# Mutating a nanobody against CheW

The target is the chemotaxis protein CheW from Xanthomonas perforans.

Target sequence: LDVMPGDADVAAQYLTFQLDGETFATSILGIREIIQYRAPTPVPSMPDCVRGVINLRGAVVPVVDLQSRLGRADSTIGKRSCIVIVASEQAQGTQVIGVLVDAVNAVIEQAEQDIEAA

Starting nanobody binder, numbered sequentially along the chain: QVQLQESGGGLVQAGGSLRLTCALSERNSLILALGWFRQPPGKEREFVASLEVFSGDTHYTDSVKGRFTISRDNAENTLYLQMNSLKTEDTAVYYCAAGYLATGRRPSDYQYWGQGTQVTVSS

Structure prediction before any mutation:
């Protein structure tokens, strides 16, 4: 069975990214955008893995340090640091959050069985 | 779908300068690399320069280092190639491209392409 080359592909797409030298992948479903790191404004009452908030076109968006969220050391900010803006489903509706990663590398198409979830 | 449109090509004397512009019609937040390629007469398309969208790192083929500068304007969603000290061997159709591999250097690393703009450097 031949796949038509010009059609929009339904293959799963994943963003690959770095945490402390290790490569991770996550589905692009729910990713709204990727932005260059901007230092979040700390908010005292938030969980330890939350670095603070940023202003994204007028919206207040919490920034989660993914490495810290996974029980690892806090991320070290570098030239390649990025915030991945994702939609997160909540009981009260969709919430937009920023996910701090050390770098983003590629968007790939692969069978889901070959991808480790972030 | 990202659409790219080059402009700024033309005829220029050796030693001269030219600035190519690439307008991107859509902001695709999953684009990780922007690049310039060129196709000299009778040759295959070759890498000229690239820019990693989020780190800002730039990369150049050896023959253009020090003469060409890739840059972008986020507000205008526009990619530039400033070409100085032009040589006759720079004569080619120049293409802008956008891709999903941040460090992409090969044509196959880029998913979206413009139609090209001719640059002719006369001696």
């Amino acid at each position: 069975l031949d796949v038509m080359p010009g059609d929009a592909d339904v293959a799963a797409q994943y963003l690959t990214f770095q945490l402390d030298g290790e490569t991770f992948a996550t589905s692009i479903l729910g990713i709204r955008e990727i932005i260059q790191y901007r230092a979040p404004t700390p908010v005292p009452s938030m969980p330890d893995c939350v670095r603070g908030v940023i202003n994204l076109r007028g919206a207040v968006v919490p920034v989660v340090d993914l490495q810290s969220r996974l029980g690892r050391a806090d991320s070290t900010i570098g030239k390649r640091s990025c915030i991945v803006i994702v939609a997160s489903e909540q009981a009260q509706g969709t919430q937009v959050i920023g996910v701090l990663v050390d770098a983003v590398n590629a968007v790939i198409e692969q069978a889901e069985q070959d991808i480790e979830a972030a | 779908q990202v659409q790219l449109q080059e402009s700024g090509g033309g005829l220029v004397q050796a030693g001269g300068s030219l600035r190519l512009t690439c307008a991107l019609s859509e902001r695709n937040s999953l684009i990780l690399a922007l690049g310039w390629f060129r196709q000299p007469p009778g040759k295959e398309r070759e890498f000229v320069a690239s820019l990693e969208v989020f780190s800002g790192d730039t990369h150049y083929t050896d023959s253009v280092k020090g003469r060409f500068t890739i840059s972008r304007d986020n507000a205008e969603n526009t990619l530039y190639l400033q070409m100085n000290s032009l040589k006759t061997e720079d004569t080619a159709v120049y293409y802008c491209a956008a891709g999903y591999l941040a460090t992409g250097r090969r044509p196959s690393d880029y998913q979206y392409w413009g139609q090209g703009t001719q640059v002719t450097v006369s001696s």

All structures and binding effects here come from computer prediction, not laboratory measurement.

## 1. A102P

Q: Binder A102, in CDR3, touches target N105 and hydrogen-bonds with it backbone to backbone. Could you tell me whether A102P is likely to hurt the interaction?

A: Yes, it likely hurts badly, so the starting sequence remains the working design. The variant has no reliable predicted placement. Proline lacks a backbone NH and restricts the chain, which probably disrupts the pairing with N105.

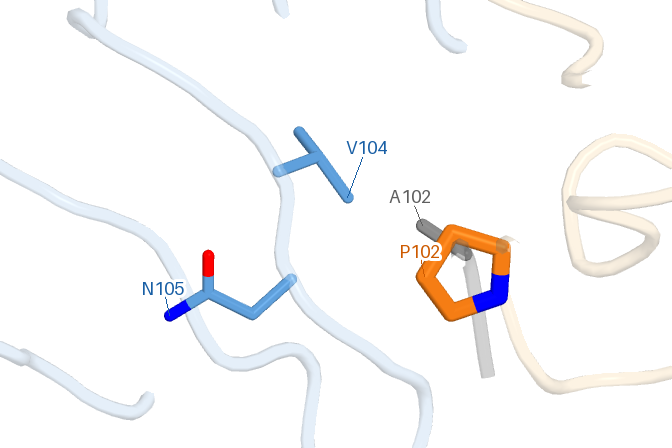
A102P beside target V104 and N105, with the old side chain gray, the new one orange and target residues blue. Only one of the repeated predictions is pictured each time, with dashes for its possible hydrogen bonds; the text counts only contacts that most of the models share.

## 2. F54Y

Q: Binder F54, in CDR2, rests against target I34, C82 and V104, and its backbone hydrogen-bonds to Q36. F54Y: keep or toss?

A: Keep; predicted binding improves greatly, and this becomes the working design. Y54 gives up V104, retains the other contacts and hydrogen-bonds to the target's I34 backbone. The added hydroxyl probably helps by satisfying a polar group beside a hydrophobic patch.

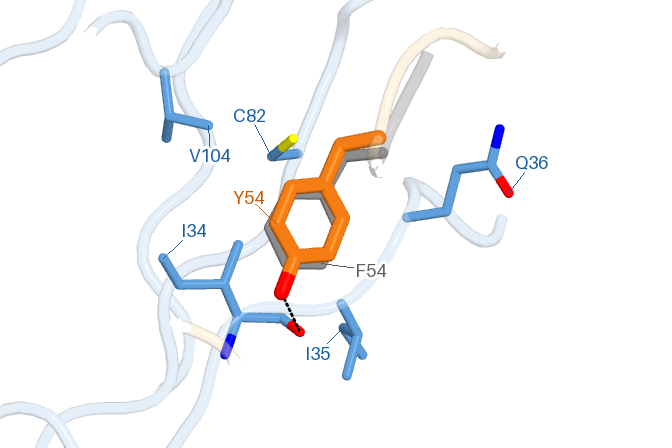
F54Y with target I34, Q36, C82 and V104.

## 3. Y54F and Y100D

Q: Binder Y54 contacts target I34, Q36 and C82, while Y100, in CDR3, lies against target V107 and pairs with its backbone. How would you rate Y54F with Y100D?

A: Very harmful, most likely; neither is kept. The model cannot place the binder with confidence. Y54F merely restores the starting sequence, which did dock, so Y100D appears responsible for that. A short, charged aspartate is probably poor cover for V107.

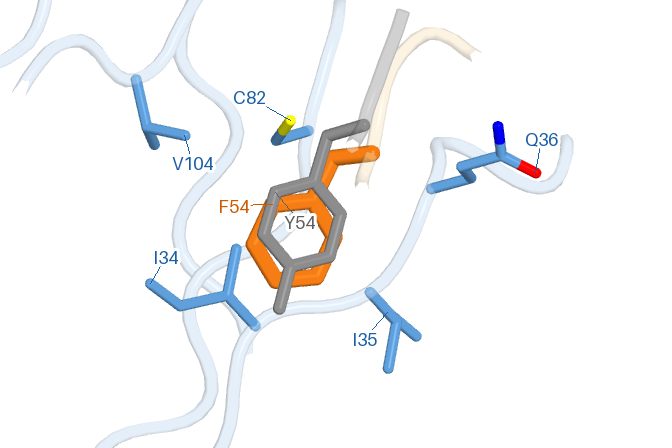
Y54F with target I34, Q36 and C82.

## 4. Y100E

Q: Binder Y100 meets target V107 through both packing and backbone bonding. Is Y100E likely to hurt the interaction?

A: Yes, severely by prediction, and Y100 stays. Again no dependable complex emerges. With both acids faring badly, repulsion from the target's nearby E109 is a plausible cause.

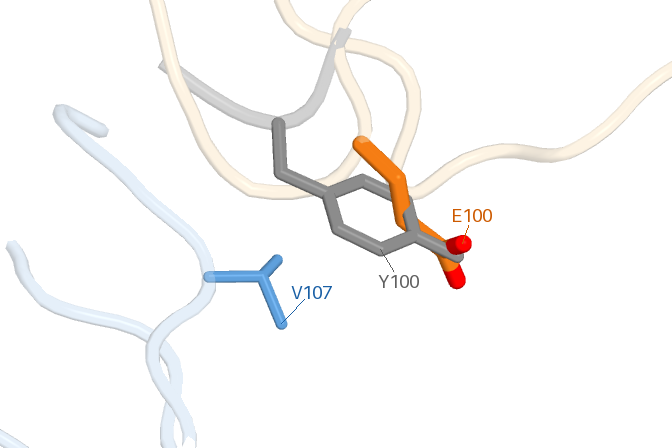
Y100E overlaid on the working design's pose, beside target V107.

## 5. S55Y

Q: Binder S55, in CDR2, sits against target R80. S55Y: keep or toss?

A: Toss; predicted binding worsens sharply. Y55 retains R80, reaches C82 and hydrogen-bonds to the V104 backbone. However, binder L32 loses target V104, Y54 loses C82, and D57 stops packing against K79. The large ring seems to gain its contacts by displacing its neighbors.

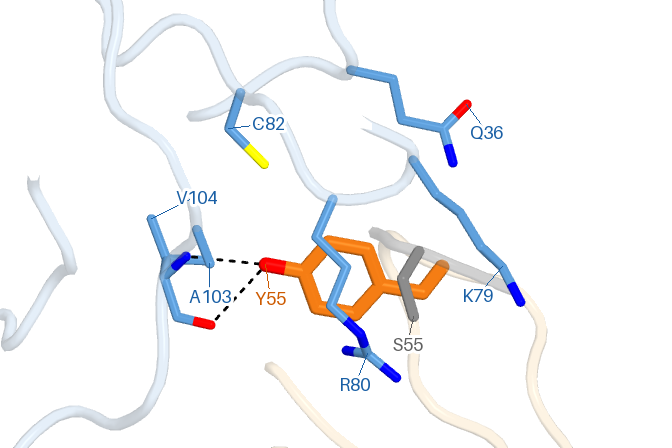
S55Y with target K79, R80, C82 and V104.

## 6. S29R and L101G

Q: Binder S29, in CDR1, touches target E33, and L101, in CDR3, only grazes target N105 and A106. How do S29R and L101G rate together?

A: Harmful, most likely, so both are dropped. R29 hydrogen-bonds to the target's I28 and I31 backbones, while G101 remains peripheral. Binder E52 and S55 gain contacts with target R80 and Q36 respectively, but L32 loses N105 and Y54 loses Q36 and C82. Glycine may loosen CDR3, though neither mutation can be singled out.

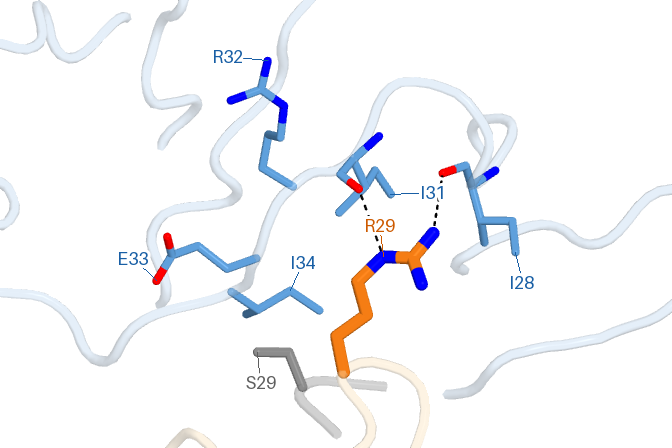
S29R with target I28, I31 and E33.

## 7. L32F and Y54F

Q: Binder L32, in CDR1, nestles against target V104, N105 and A106, and Y54 contacts target I34, Q36 and C82. Would L32F with Y54F hurt the interaction?

A: Yes, it likely hurts a great deal; neither is kept. The binder's position becomes uncertain. Since the starting design docks with F54, suspicion falls on F32, whose rigid ring may not fit where leucine does.

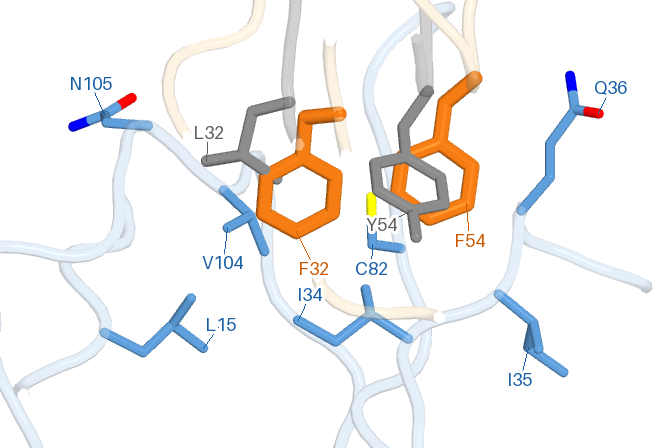
L32F and Y54F with target I34, C82, V104 and N105.

## 8. S55K and D57E

Q: In CDR2, binder S55 touches target R80, while D57 leans on K79 and forms salt bridges with K79 and R80. S55K with D57E: keep or toss?

A: Toss; binding is predicted to be far worse, with no trustworthy arrangement of the complex. Lysine adds positive charge beside a positive target loop, and the longer glutamate may misalign the salt bridges. Either could contribute.

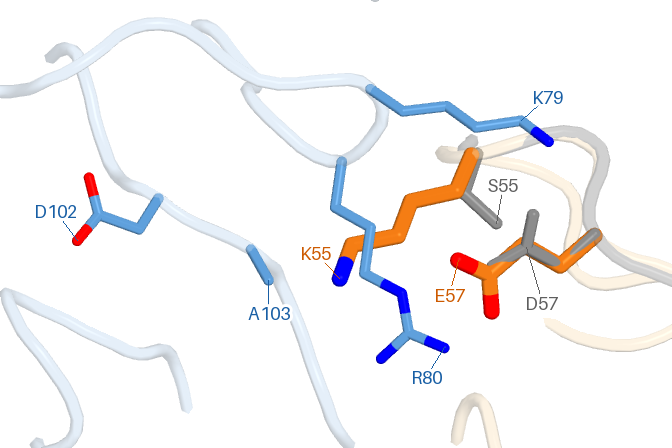
S55K and D57E overlaid on the working design's pose, near target K79 and R80.

## 9. S29W and G56D

Q: Binder S29 touches target E33, and G56, in CDR2, has no consistent partner. How would you rate S29W with G56D?

A: Beneficial, most likely, and both enter the working design. W29 spreads across target I28, I31, E33 and I34, and D56 hydrogen-bonds to Q36. Binder L32 loses target N105, and Y54 loses Q36 and C82. Burying the isoleucines and adding an acid near the positive loop could both outweigh those losses.

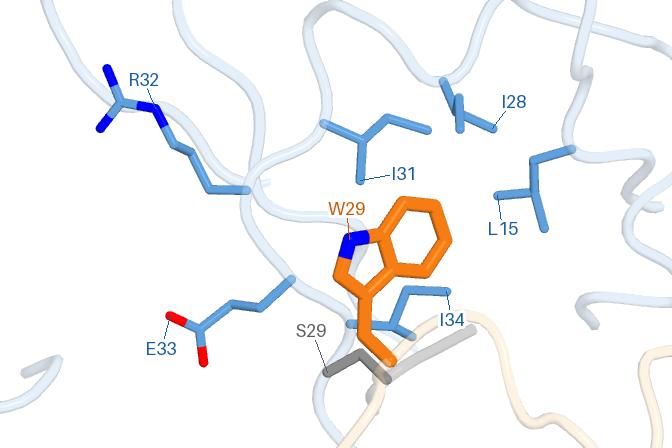
S29W with target I28, I31, E33 and I34.

## 10. D57P and T103Q

Q: Binder D57 now simply rests against target K79, and T103, in CDR3, just brushes target R80. Are D57P and T103Q likely to hurt the interaction?

A: No, they should actually help, and both join the working design. P57 lies against K79 and R80, Q103 reaches R80, and binder D56 now touches K79 and pairs with its backbone. Proline may steady CDR2 while glutamine supplies reach, but their effects are not separated.

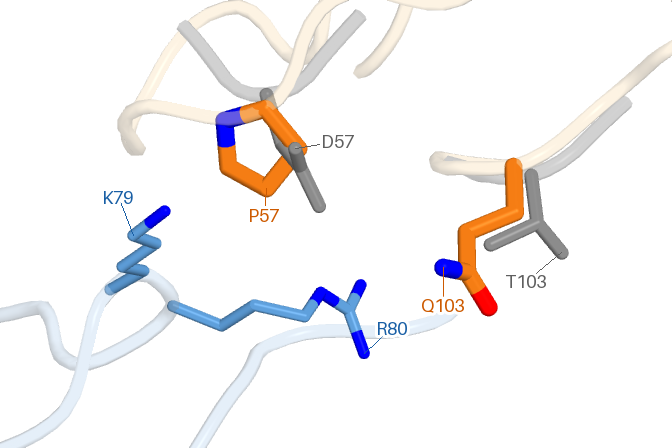
D57P and T103Q with target K79 and R80.

## 11. Y100K

Q: Binder Y100 still covers target V107 and bonds to its backbone. Y100K: keep or toss?

A: Either; predicted binding is about the same, so the working design retains Y100. K100 preserves both interactions and adds a salt bridge to target E109. Its long hydrocarbon stem probably stands in for the ring, with the charge bringing no net gain.

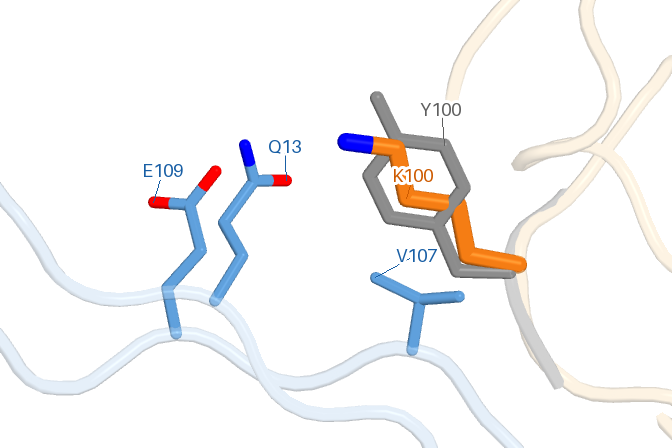
Y100K with target V107 and E109.

## 12. Y54E and A102Y

Q: Binder Y54 now lies against target I34 and I35, while A102 touches target N105 and pairs with its backbone. How do Y54E and A102Y rate?

A: Very harmful, most likely; both are discarded. The prediction settles on no convincing binding mode. Glutamate puts charge against hydrophobic residues, and tyrosine may be too bulky for the close approach to N105. Either might be enough.

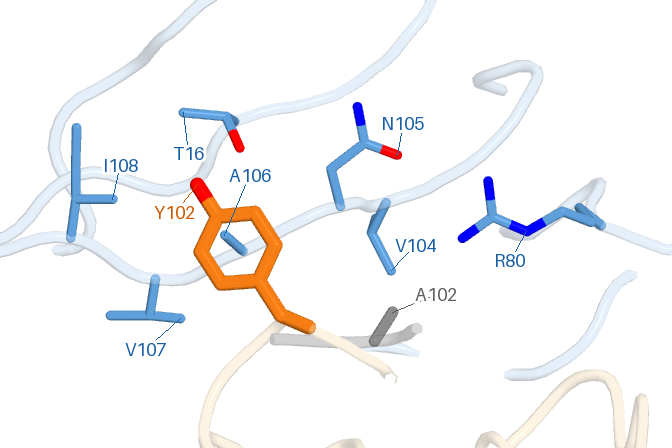
A102Y overlaid on the working design's pose, near target V104, N105 and A106.

## 13. L32F and Y54S

Q: Binder L32 contacts target V104, A106 and V107, and Y54 covers target I34 and I35. Would L32F with Y54S hurt the interaction?

A: Yes, heavily by prediction, and neither is kept. As with the earlier F32 variant, the docking is unreliable. Crowding may recur, but serine also removes the ring covering the isoleucines, so the cause is ambiguous.

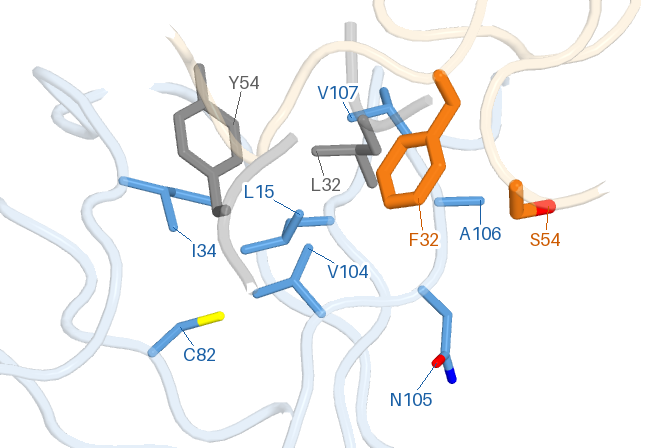
L32F and Y54S with target I34, V104, A106 and V107.

## 14. Y100I

Q: Binder Y100 lies along target V107, their backbones hydrogen-bonded. Y100I: keep or toss?

A: Toss; predicted binding is much worse, and the binder finds no assured position. Hydrophobicity alone seems insufficient. Isoleucine is shorter than tyrosine or lysine and branches next to the backbone, which may spoil the fit.

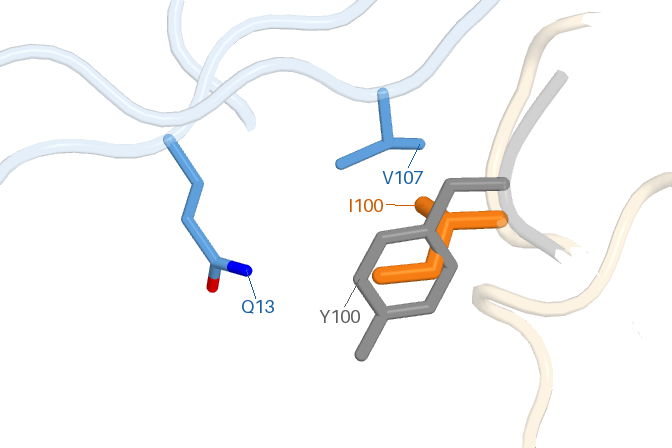
Y100I overlaid on the working design's pose, beside target Q13 and V107.

## 15. D56E

Q: Binder D56 hydrogen-bonds to target Q36, touches K79 and pairs with the K79 backbone. How would you rate D56E?

A: Neutral, most likely, so D56 stays. E56 keeps the K79 interactions but loses the bond to Q36. That bond therefore looks dispensable when the charge and backbone pairing remain.

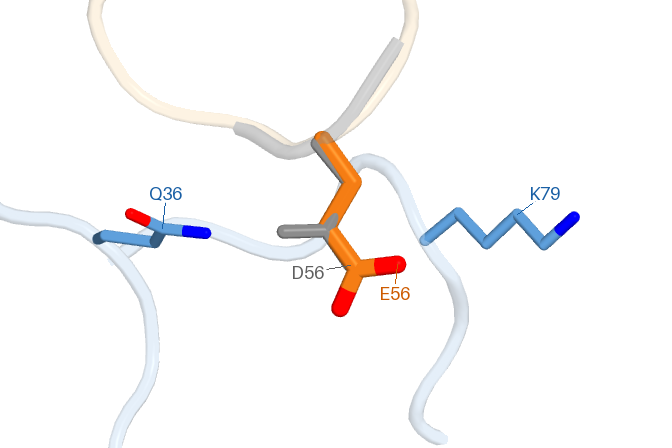
D56E with target Q36 and K79.

## 16. S55K and D56Q

Q: Binder S55 touches target R80, and D56 engages target Q36 and K79. Are S55K and D56Q likely to hurt the interaction?

A: Yes, they likely hurt considerably, and both are dropped. K55 contacts K79 and R80, but Q56 only skims Q36 and K79, and binder P57 loses R80. Adding a positive charge while removing a negative one probably suits this positive loop poorly.

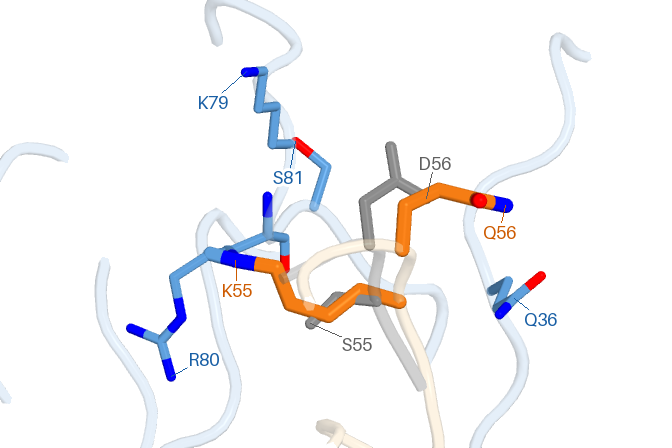
S55K and D56Q with target Q36, K79 and R80.

## What this target wants

The best design comes from variant 10. It carries S29W, F54Y, G56D, D57P and T103Q, and its confidently modelled complex is predicted to bind far better than the start.

Final sequence: QVQLQESGGGLVQAGGSLRLTCALSERNWLILALGWFRQPPGKEREFVASLEVYSDPTHYTDSVKGRFTISRDNAENTLYLQMNSLKTEDTAVYYCAAGYLAQGRRPSDYQYWGQGTQVTVSS

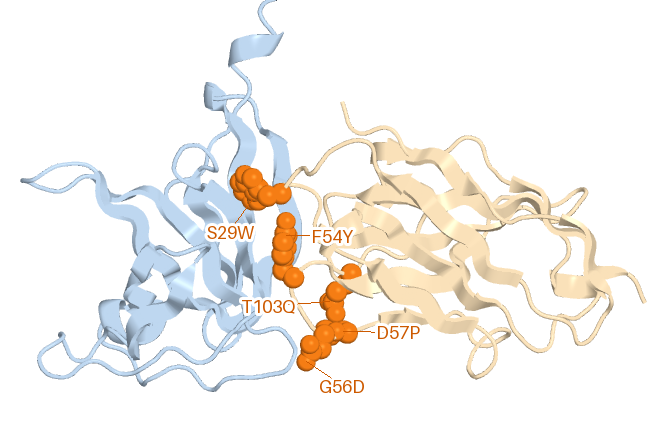
The final complex, with the target pale blue, the binder pale orange and the mutated side chains as orange spheres.

Along the target's V104–V107 strand, the predictions favor backbone pairing from binder positions 100 and 102, supported by L30 and L32. Position 100 takes a long side chain, tyrosine or lysine, but not an acid or isoleucine. Position 102 fares best as alanine and 32 as leucine; avoid proline at 102 and probably rings at either.

Over the target's I28–I35 stretch, they favor aromatic cover: tyrosine at binder position 54, the only gain traced to a single mutation, and tryptophan at 29, which arrives together with D56.

Around target K79 and R80, they favor binder E52 for its salt bridge to R80, a small serine at 55, an acid at 56, and P57 together with Q103. Avoid bulk at 55 and probably added positive charge in CDR2. Extra contacts alone do not assure better predicted binding, especially when neighboring residues lose theirs.